The site on this MerR transcriptional regulator from Actinomycetes posed a mixed chemical problem: aromatic and aliphatic side chains lay among charged ones on a largely helical surface. A nanobody had to cover the nonpolar groups without stranding charges away from water. All structures and binding outcomes described here were computational predictions, and none came from an assay.

Target: MKSTGEMSIGEIAERFGLATHVLRHWESMGLLSPARAEGRWRVYGEGDVYRVAIILRARDAGLSLERIREMVTAQDPAVRAEVLQGQLSELRARLARIQASIDLLECALSCDHDDFTQCAHFQADLAERVSGIGWSAVQ

Starting nanobody: QVQLVESGGGLVQSGDSLRLSCTASGRILSIIIIGWYRQAPGKRRELVADIIFNDRTNYADSVKGRFTISRDNTKDTVYLQMNSLKPEDTAVYYCNALILFDPESYWGKGTQVTVSS

The two are predicted to dock like this:
Amino acid sequence: MKSTGEMSIGEIAERFGLATHVLRHWESMGLLSPARAEGRWRVYGEGDVYRVAIILRARDAGLSLERIREMVTAQDPAVRAEVLQGQLSELRARLARIQASIDLLECALSCDHDDFTQCAHFQADLAERVSGIGWSAVQ
Amino acid sequence: QVQLVESGGGLVQSGDSLRLSCTASGRILSIIIIGWYRQAPGKRRELVADIIFNDRTNYADSVKGRFTISRDNTKDTVYLQMNSLKPEDTAVYYCNALILFDPESYWGKGTQVTVSS
Repeated sequence: MKSTGEMSIGEIAERFGLATHVLRHWESMGLLSPARAEGRWRVYGEGDVYRVAIILRARDAGLSLERIREMVTAQDPAVRAEVLQGQLSELRARLARIQASIDLLECALSCDHDDFTQCAHFQADLAERVSGIGWSAVQ
Repeated sequence: QVQLVESGGGLVQSGDSLRLSCTASGRILSIIIIGWYRQAPGKRRELVADIIFNDRTNYADSVKGRFTISRDNTKDTVYLQMNSLKPEDTAVYYCNALILFDPESYWGKGTQVTVSS
């Protein structure tokens, strides 16, 4: 008999819209450590709900499961900060590249020429962006 | 830190509807689960409904089909639409949030809902 607040693997999976094999995979990776009822059956409590929610939120922010494991299993808070800081830097770089692409398209759309590649505004804007990010970043 | 303020409670008759509001302030981007609990006199506080950051919702069996939780991110507000109210729904309703990297939950002060027969 389950105590109040305990969930089966099926129940916690349904709560978060996950397949049960996803939760088993996360357990095998060390991301979850549910208790065992009567020595056999997994039971999930409030701490497990919190952990599943963190994993989902971090995946939404683009962290790999391995980076999430490092973050949630580390005893030193500096490891968590390092993982988060690294992902923040990656997202900011991606945002800058996306913004540059948006600006380029808006420039191209506002050009009066029949062939926008001949537009001085477009060519100047393109040259500025390429010099700022280098050809290897374009790949 | 997150602060939660509930409103919308009151006295209604069986079969009526009410809408509760919970407005969040502070570090609201840290909220990963937000929802509603209720506590009737002499009973334990129980989950009514919640919504996670990706908009997936959960409901207690006793309210499924009658209650709807929703979120308006432009107002930082979570709503509980309560239809077909019954005397058994009489309770103090509390807004509750769980936030990232702080396993302690945050609670509002509660709003009374009373359903007369």

Numbering is sequential along each chain rather than by an antibody scheme, and all substitutions were in the binder. Each mutant was built from and compared with the baseline, the best design up to that point.

## Mutant 1

When F53Y/R56E was applied, predicted binding fell sharply, and no reliable complex emerged. In CDR2, binder F53 had rested against target L56, R57 and D60. Binder R56 had hydrogen-bonded to the backbone of target E14 and R15 and lain against target F16 and G17. Glutamate cannot donate such bonds, although the added tyrosine hydroxyl may also have mattered.

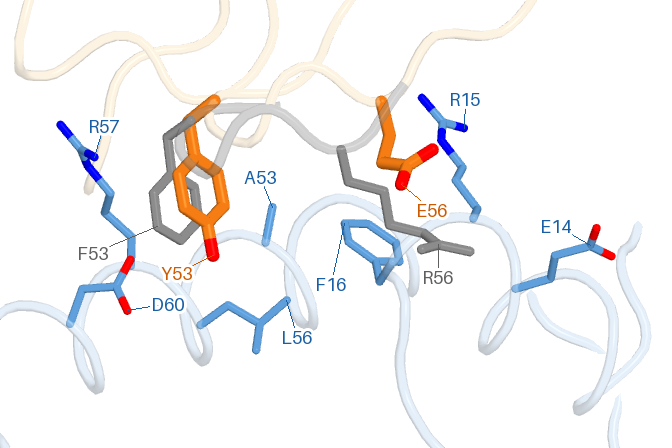
F53Y/R56E near target E14, R15, F16, L56, R57 and D60, with old side chains gray, new ones orange and target residues blue. Only one of the repeated predictions is pictured each time, with dashes for its possible hydrogen bonds; the text follows the consensus of the predictions, so the two can differ.

## Mutant 2

For R56N/L98G, the prediction was, in short, much worse, with no dependable binding geometry. Asparagine probably could not reach the target backbone as arginine had, while glycine removed the CDR3 side chain that touched target Y50. Either loss could have been responsible.

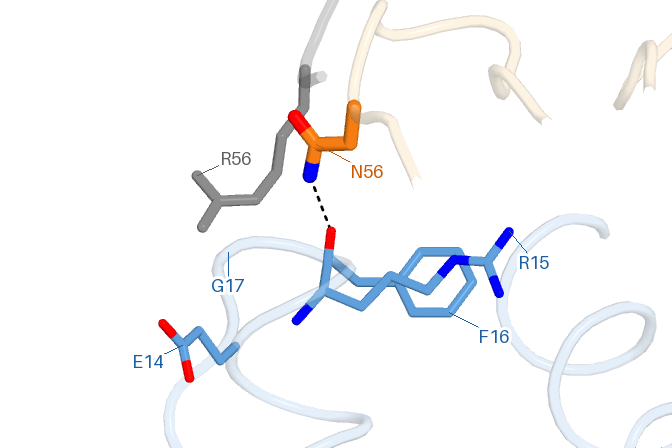
R56N beside target E14, R15, F16 and G17.

## Mutant 3

After I52L/N58Y, predicted affinity was higher. In CDR2, leucine kept the contact with target F16, and tyrosine still lay against target R15, although binder residues 58 and 56 both lost their hydrogen bonds to the R15 backbone. An aromatic face against arginine, or a better-fitting leucine, may have outweighed that loss. This mutant became the baseline.

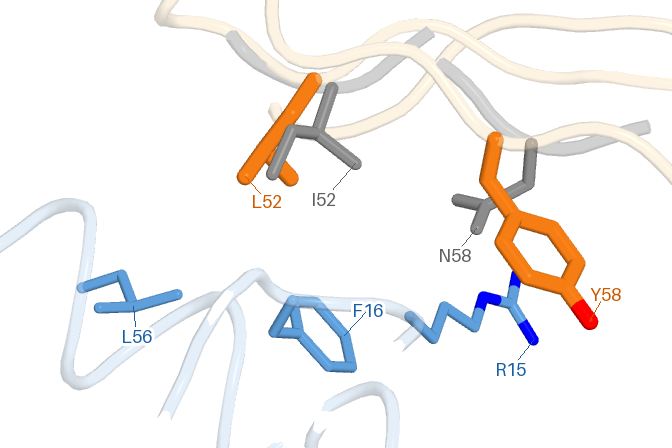
I52L/N58Y with target R15, F16 and L56.

## Mutant 4

It appeared that L52V/Y58N left predicted affinity lower. The new residues still touched target F16 and R15, respectively, but binder P103 lost contact with target Y50. Both side chains were smaller and plausibly covered their partners less fully.

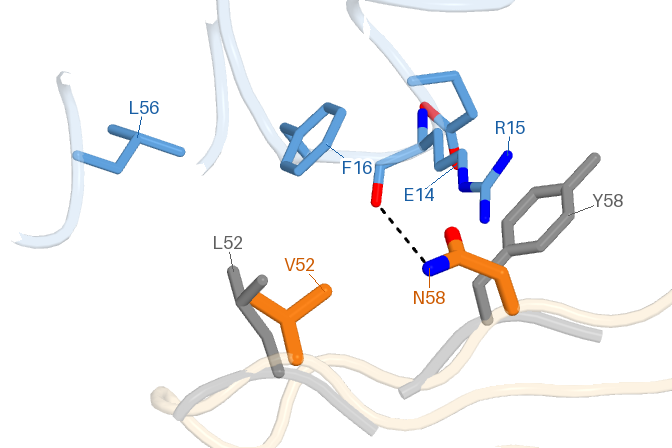
L52V/Y58N with target E14, R15, F16 and L56.

## Mutant 5

With I33F/R56M, computed affinity was greatly lowered relative to the baseline, and the binder could not be placed with confidence. In CDR1, binder I33 had fitted against target F16 and A53, where phenylalanine may have been too bulky. Methionine preserved much of arginine's length but could not replace its hydrogen bond to the target E14 backbone.

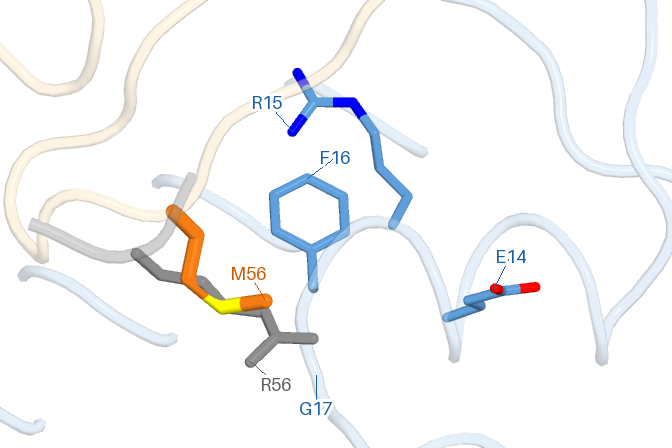
R56M beside target E14, R15, F16 and G17.

## Mutant 6

When F53A was introduced, predicted binding dropped steeply, and no convincing complex formed. This single substitution removed the ring that had lain across target L56, R57 and D60, suggesting that the interface depended heavily on that packing.

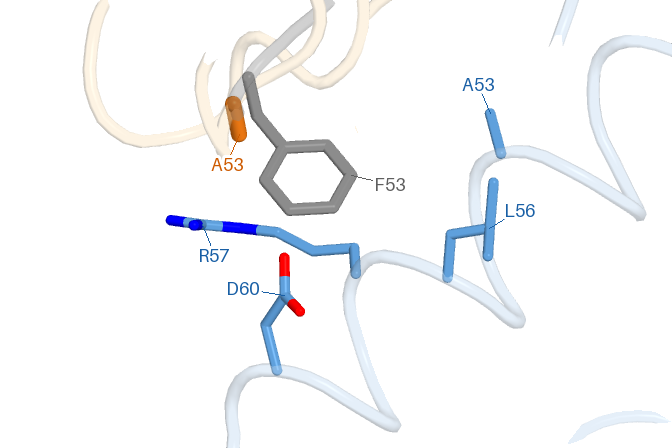
F53A facing target A53, L56, R57 and D60.

## Mutant 7

The prediction for F53D was, in a word, worse. Aspartate traded the ring's packing for a salt bridge with target R57, which binder L100 now also touched. Binder I32 and I33 lost their respective contacts with target Y50 and A53. The charge pair apparently compensated only partly for the lost nonpolar surface.

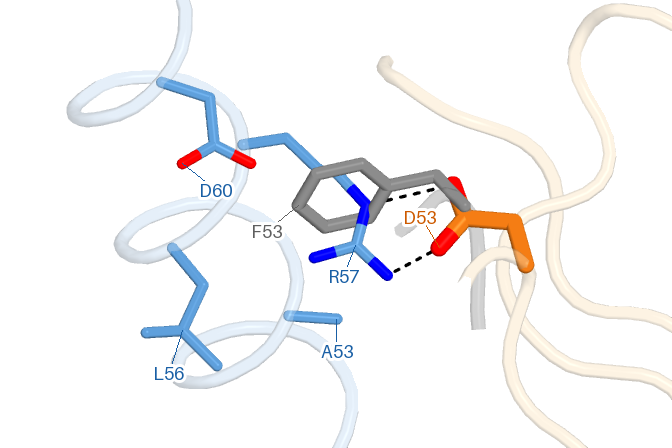
F53D facing target A53, L56, R57 and D60.

## Mutant 8

After F53V/F101Y, modelled affinity was far lower, and the binding mode was uncertain. Valine offered less surface than the ring it replaced. In CDR3, binder F101 had packed against target M71, R80 and L84, with its backbone hydrogen-bonded to target Y50. A hydroxyl might have fitted poorly there, but the change at position 53 could have sufficed.

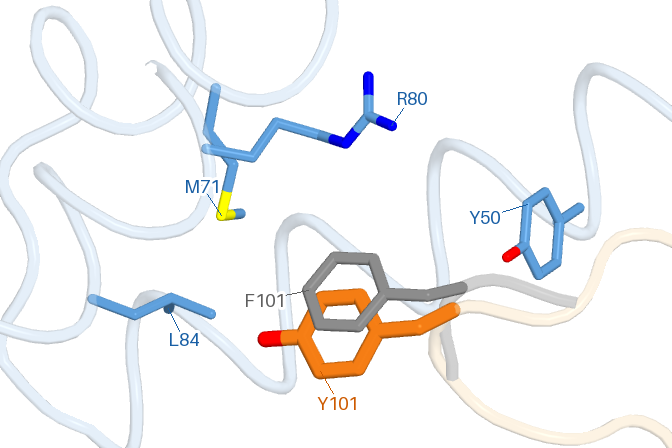
F101Y among target Y50, M71, R80 and L84.

## Mutant 9

It seemed that Y58H left predicted affinity about where it was. Histidine lay against target R15 as tyrosine had, suggesting that a smaller flat ring could serve and that the hydroxyl was dispensable. The baseline kept tyrosine.

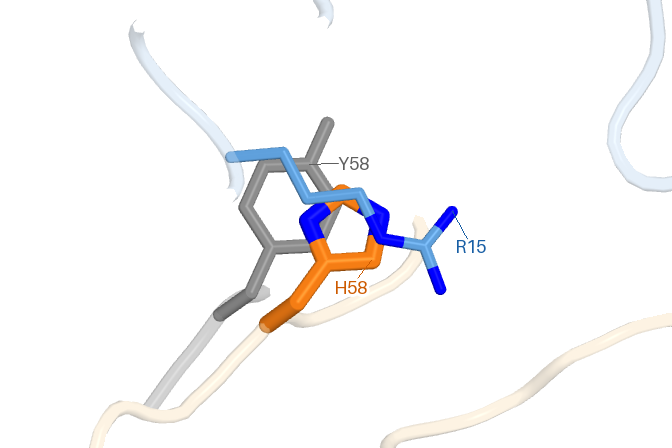
Y58H against target R15.

## Mutant 10

With F53R, expected affinity was markedly lowered, and no trustworthy complex was obtained. Arginine might in principle have paired with target D60, but it replaced a nonpolar ring with a positive charge near target L56 and R57, probably a poor match for both.

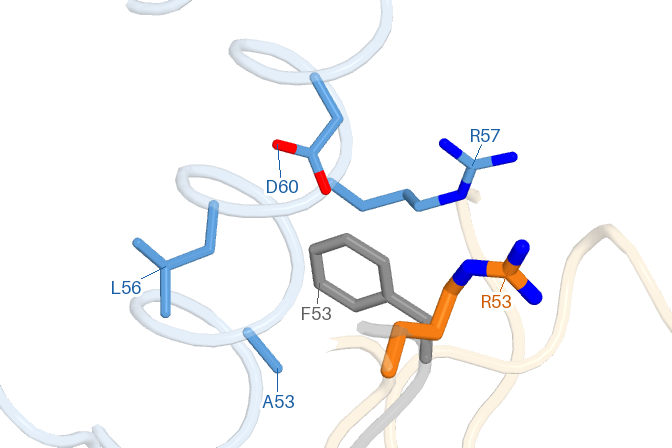
F53R facing target A53, L56, R57 and D60.

## Mutant 11

When D102M was applied, predicted binding stayed essentially flat. This CDR3 residue hydrogen-bonded to target Y50 through its backbone, which methionine did equally, although binder P103 lost contact with that tyrosine. The acidic side chain seemed to contribute little, and the substitution was not retained.

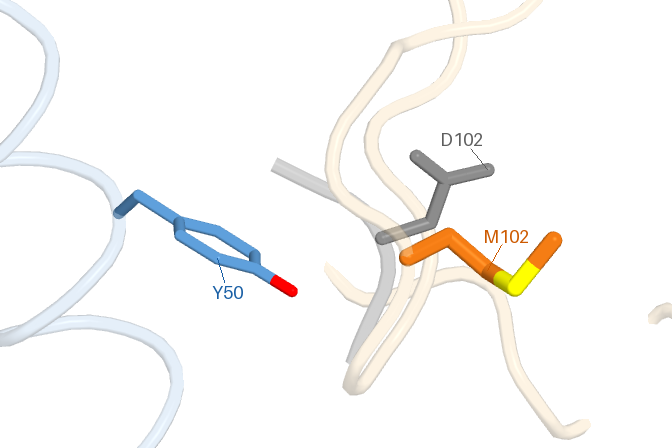
D102M near target Y50.

## Mutant 12

In brief, D50W/Y58Q was predicted to be far worse, yielding no credible arrangement of the chains. Both positions had engaged target R15, binder D50 through a salt bridge and binder Y58 through packing. Losing the countercharge and that ring together, with tryptophan's bulk added, probably left the arginine poorly accommodated.

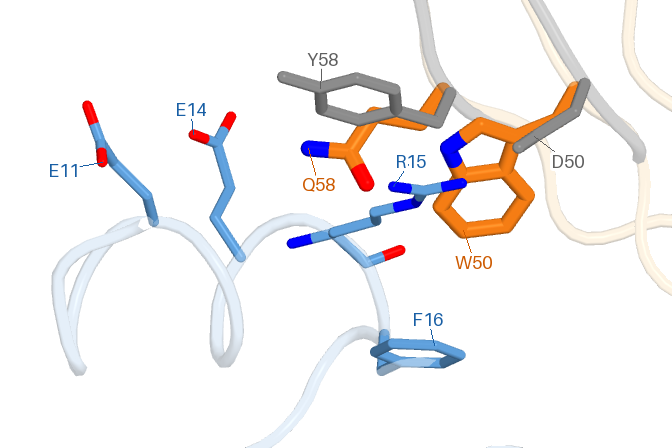
D50W/Y58Q laid onto the earlier design's pose, with target E11, E14, R15 and F16.

## Mutant 13

After L29S/S105H, computed affinity was higher. Binder residue 29 in CDR1 made no persistent target contact before or after. In CDR3, histidine formed a hydrogen bond to target E46, where serine had had no steady partner. That bond was a plausible source of the gain, though its effect was not isolated. Both substitutions entered the baseline.

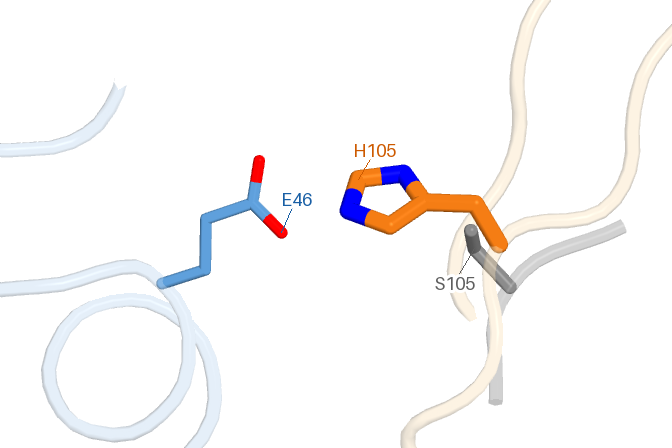
S105H beside target E46.

## Mutant 14

It appeared that Y58Q/L100I left modelled affinity lower. Glutamine still touched target R15, and isoleucine in CDR3 still touched target R57, so the contacts alone did not explain the decline. Loss of the ring at position 58 or altered branching at position 100 may have loosened the fit.

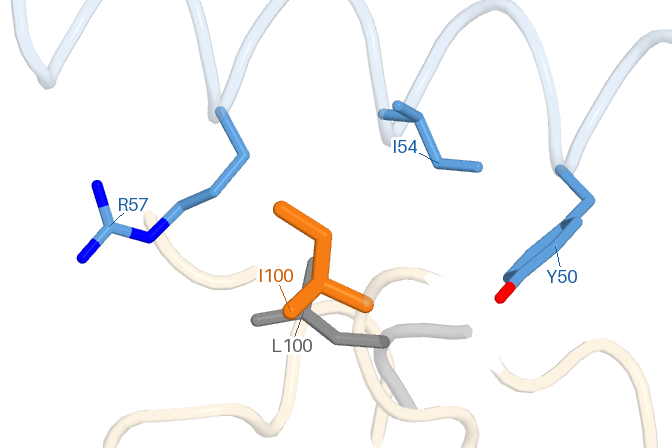
L100I near target Y50, I54 and R57.

## Mutant 15

With F53M/R56F, predicted affinity was greatly lowered relative to the baseline. Methionine retained target R57 but lost target L56 and D60. Phenylalanine at position 56 still covered target F16 and G17 but could not hydrogen-bond to the target E14 backbone. Hydrophobic character alone was apparently insufficient for this pair of positions.

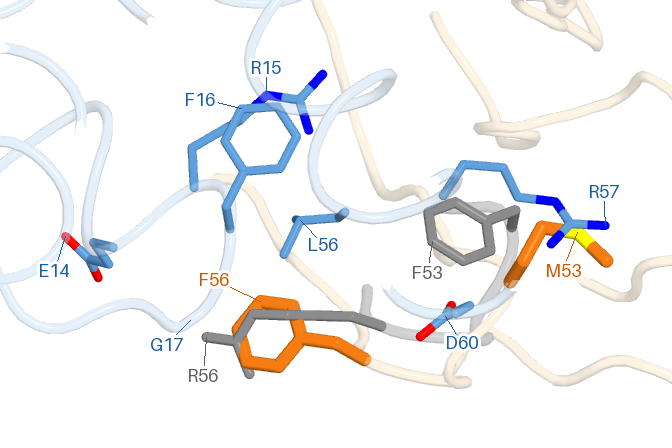
F53M/R56F with target E14, F16, G17, L56, R57 and D60.

## Mutant 16

When R56Q/D102Y was applied, predicted binding went down. Glutamine touched only target F16, giving up target G17 and the bond to the target E14 backbone, while tyrosine preserved the backbone bond to target Y50. Binder L100 gained contact with target I54, but binder I32 and the backbone of binder I99 disengaged from target Y50. Since position 102 had tolerated methionine, the missing arginine was the likelier cause.

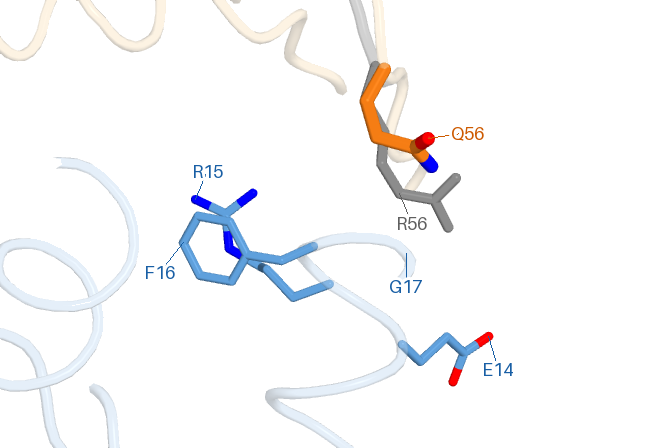
R56Q beside target E14, R15, F16 and G17.

## Mutant 17

The prediction for R56A/Y58P was, in short, much worse, with no well-defined complex. Alanine removed the side chain that had reached target E14, F16 and G17. Proline removed the aromatic face from target R15 and may also have distorted the binder's backbone.

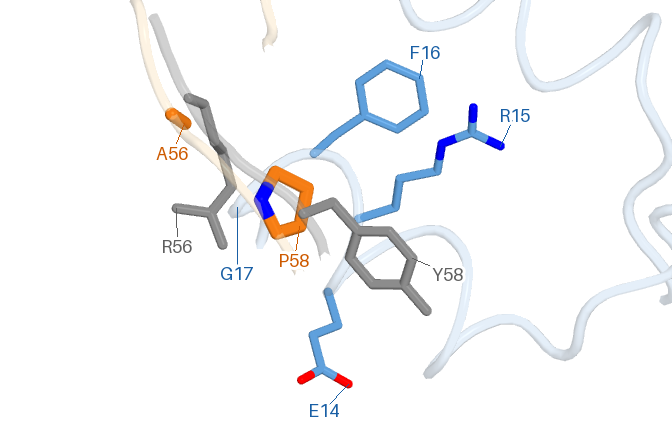
R56A/Y58P with target E14, R15, F16 and G17.

## Mutant 18

After T57P, predicted affinity was higher. Neither threonine nor proline at this CDR2 position made steady contact with the target, so any benefit was presumably indirect. Proline may have stiffened the backbone between binder R56 and Y58. The substitution was retained.

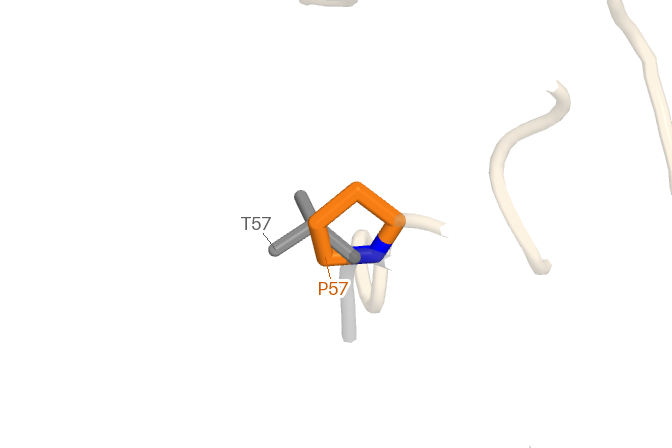
T57P, with no target residue close enough to be drawn.

## Resulting design and site preferences

The best design overall carried L29S/I52L/T57P/N58Y/S105H. It was predicted to bind far better than the starting nanobody, with a confidently modelled interface.

Final nanobody: QVQLVESGGGLVQSGDSLRLSCTASGRISSIIIIGWYRQAPGKRRELVADILFNDRPYYADSVKGRFTISRDNTKDTVYLQMNSLKPEDTAVYYCNALILFDPEHYWGKGTQVTVSS

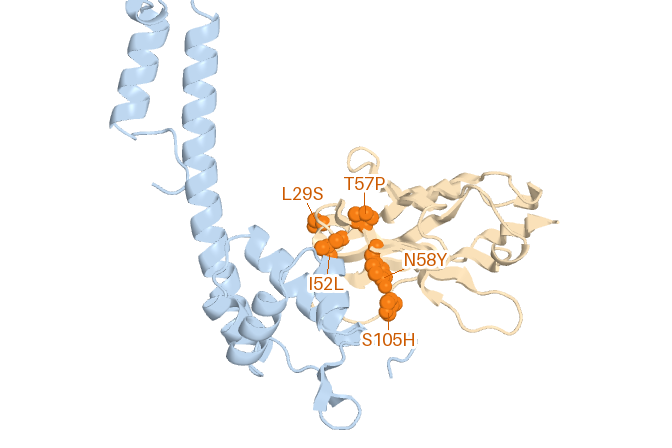
The whole final complex, with the target pale blue, the binder pale orange and side chains that differ from the start as orange spheres.

The predictions favored phenylalanine at binder position 53, across target L56, R57 and D60. Alanine, aspartate and arginine each fared worse there as single substitutions. They also favored arginine at binder position 56, long enough to lie along target F16 and G17 and donate hydrogen bonds to the backbone of target E14 and R15. Every mutant lacking it declined, although each carried a second substitution.

Around target R15, the preferred arrangement was an acid at binder position 50 and a ring, tyrosine or histidine, at 58, with proline at 57 and leucine at 52 against target F16 and A53. Binder I32, I33, L98, L100 and P103 supplied nonpolar cover along target Y50 to R57, and binder F101 reached target M71, R80 and L84, though none of these was varied alone. The backbone of binder residues 99, 101 and 102 bonded to target Y50, and position 102 accepted methionine. S105H helped in combination with L29S, but its bond to target E46 was not among the final model's contacts.

Overall, the predictions favored keeping broad packing and backbone hydrogen bonds intact, and avoiding small or charged residues at binder position 53, the loss of arginine at 56, and the joint removal of the acid and ring beside target R15.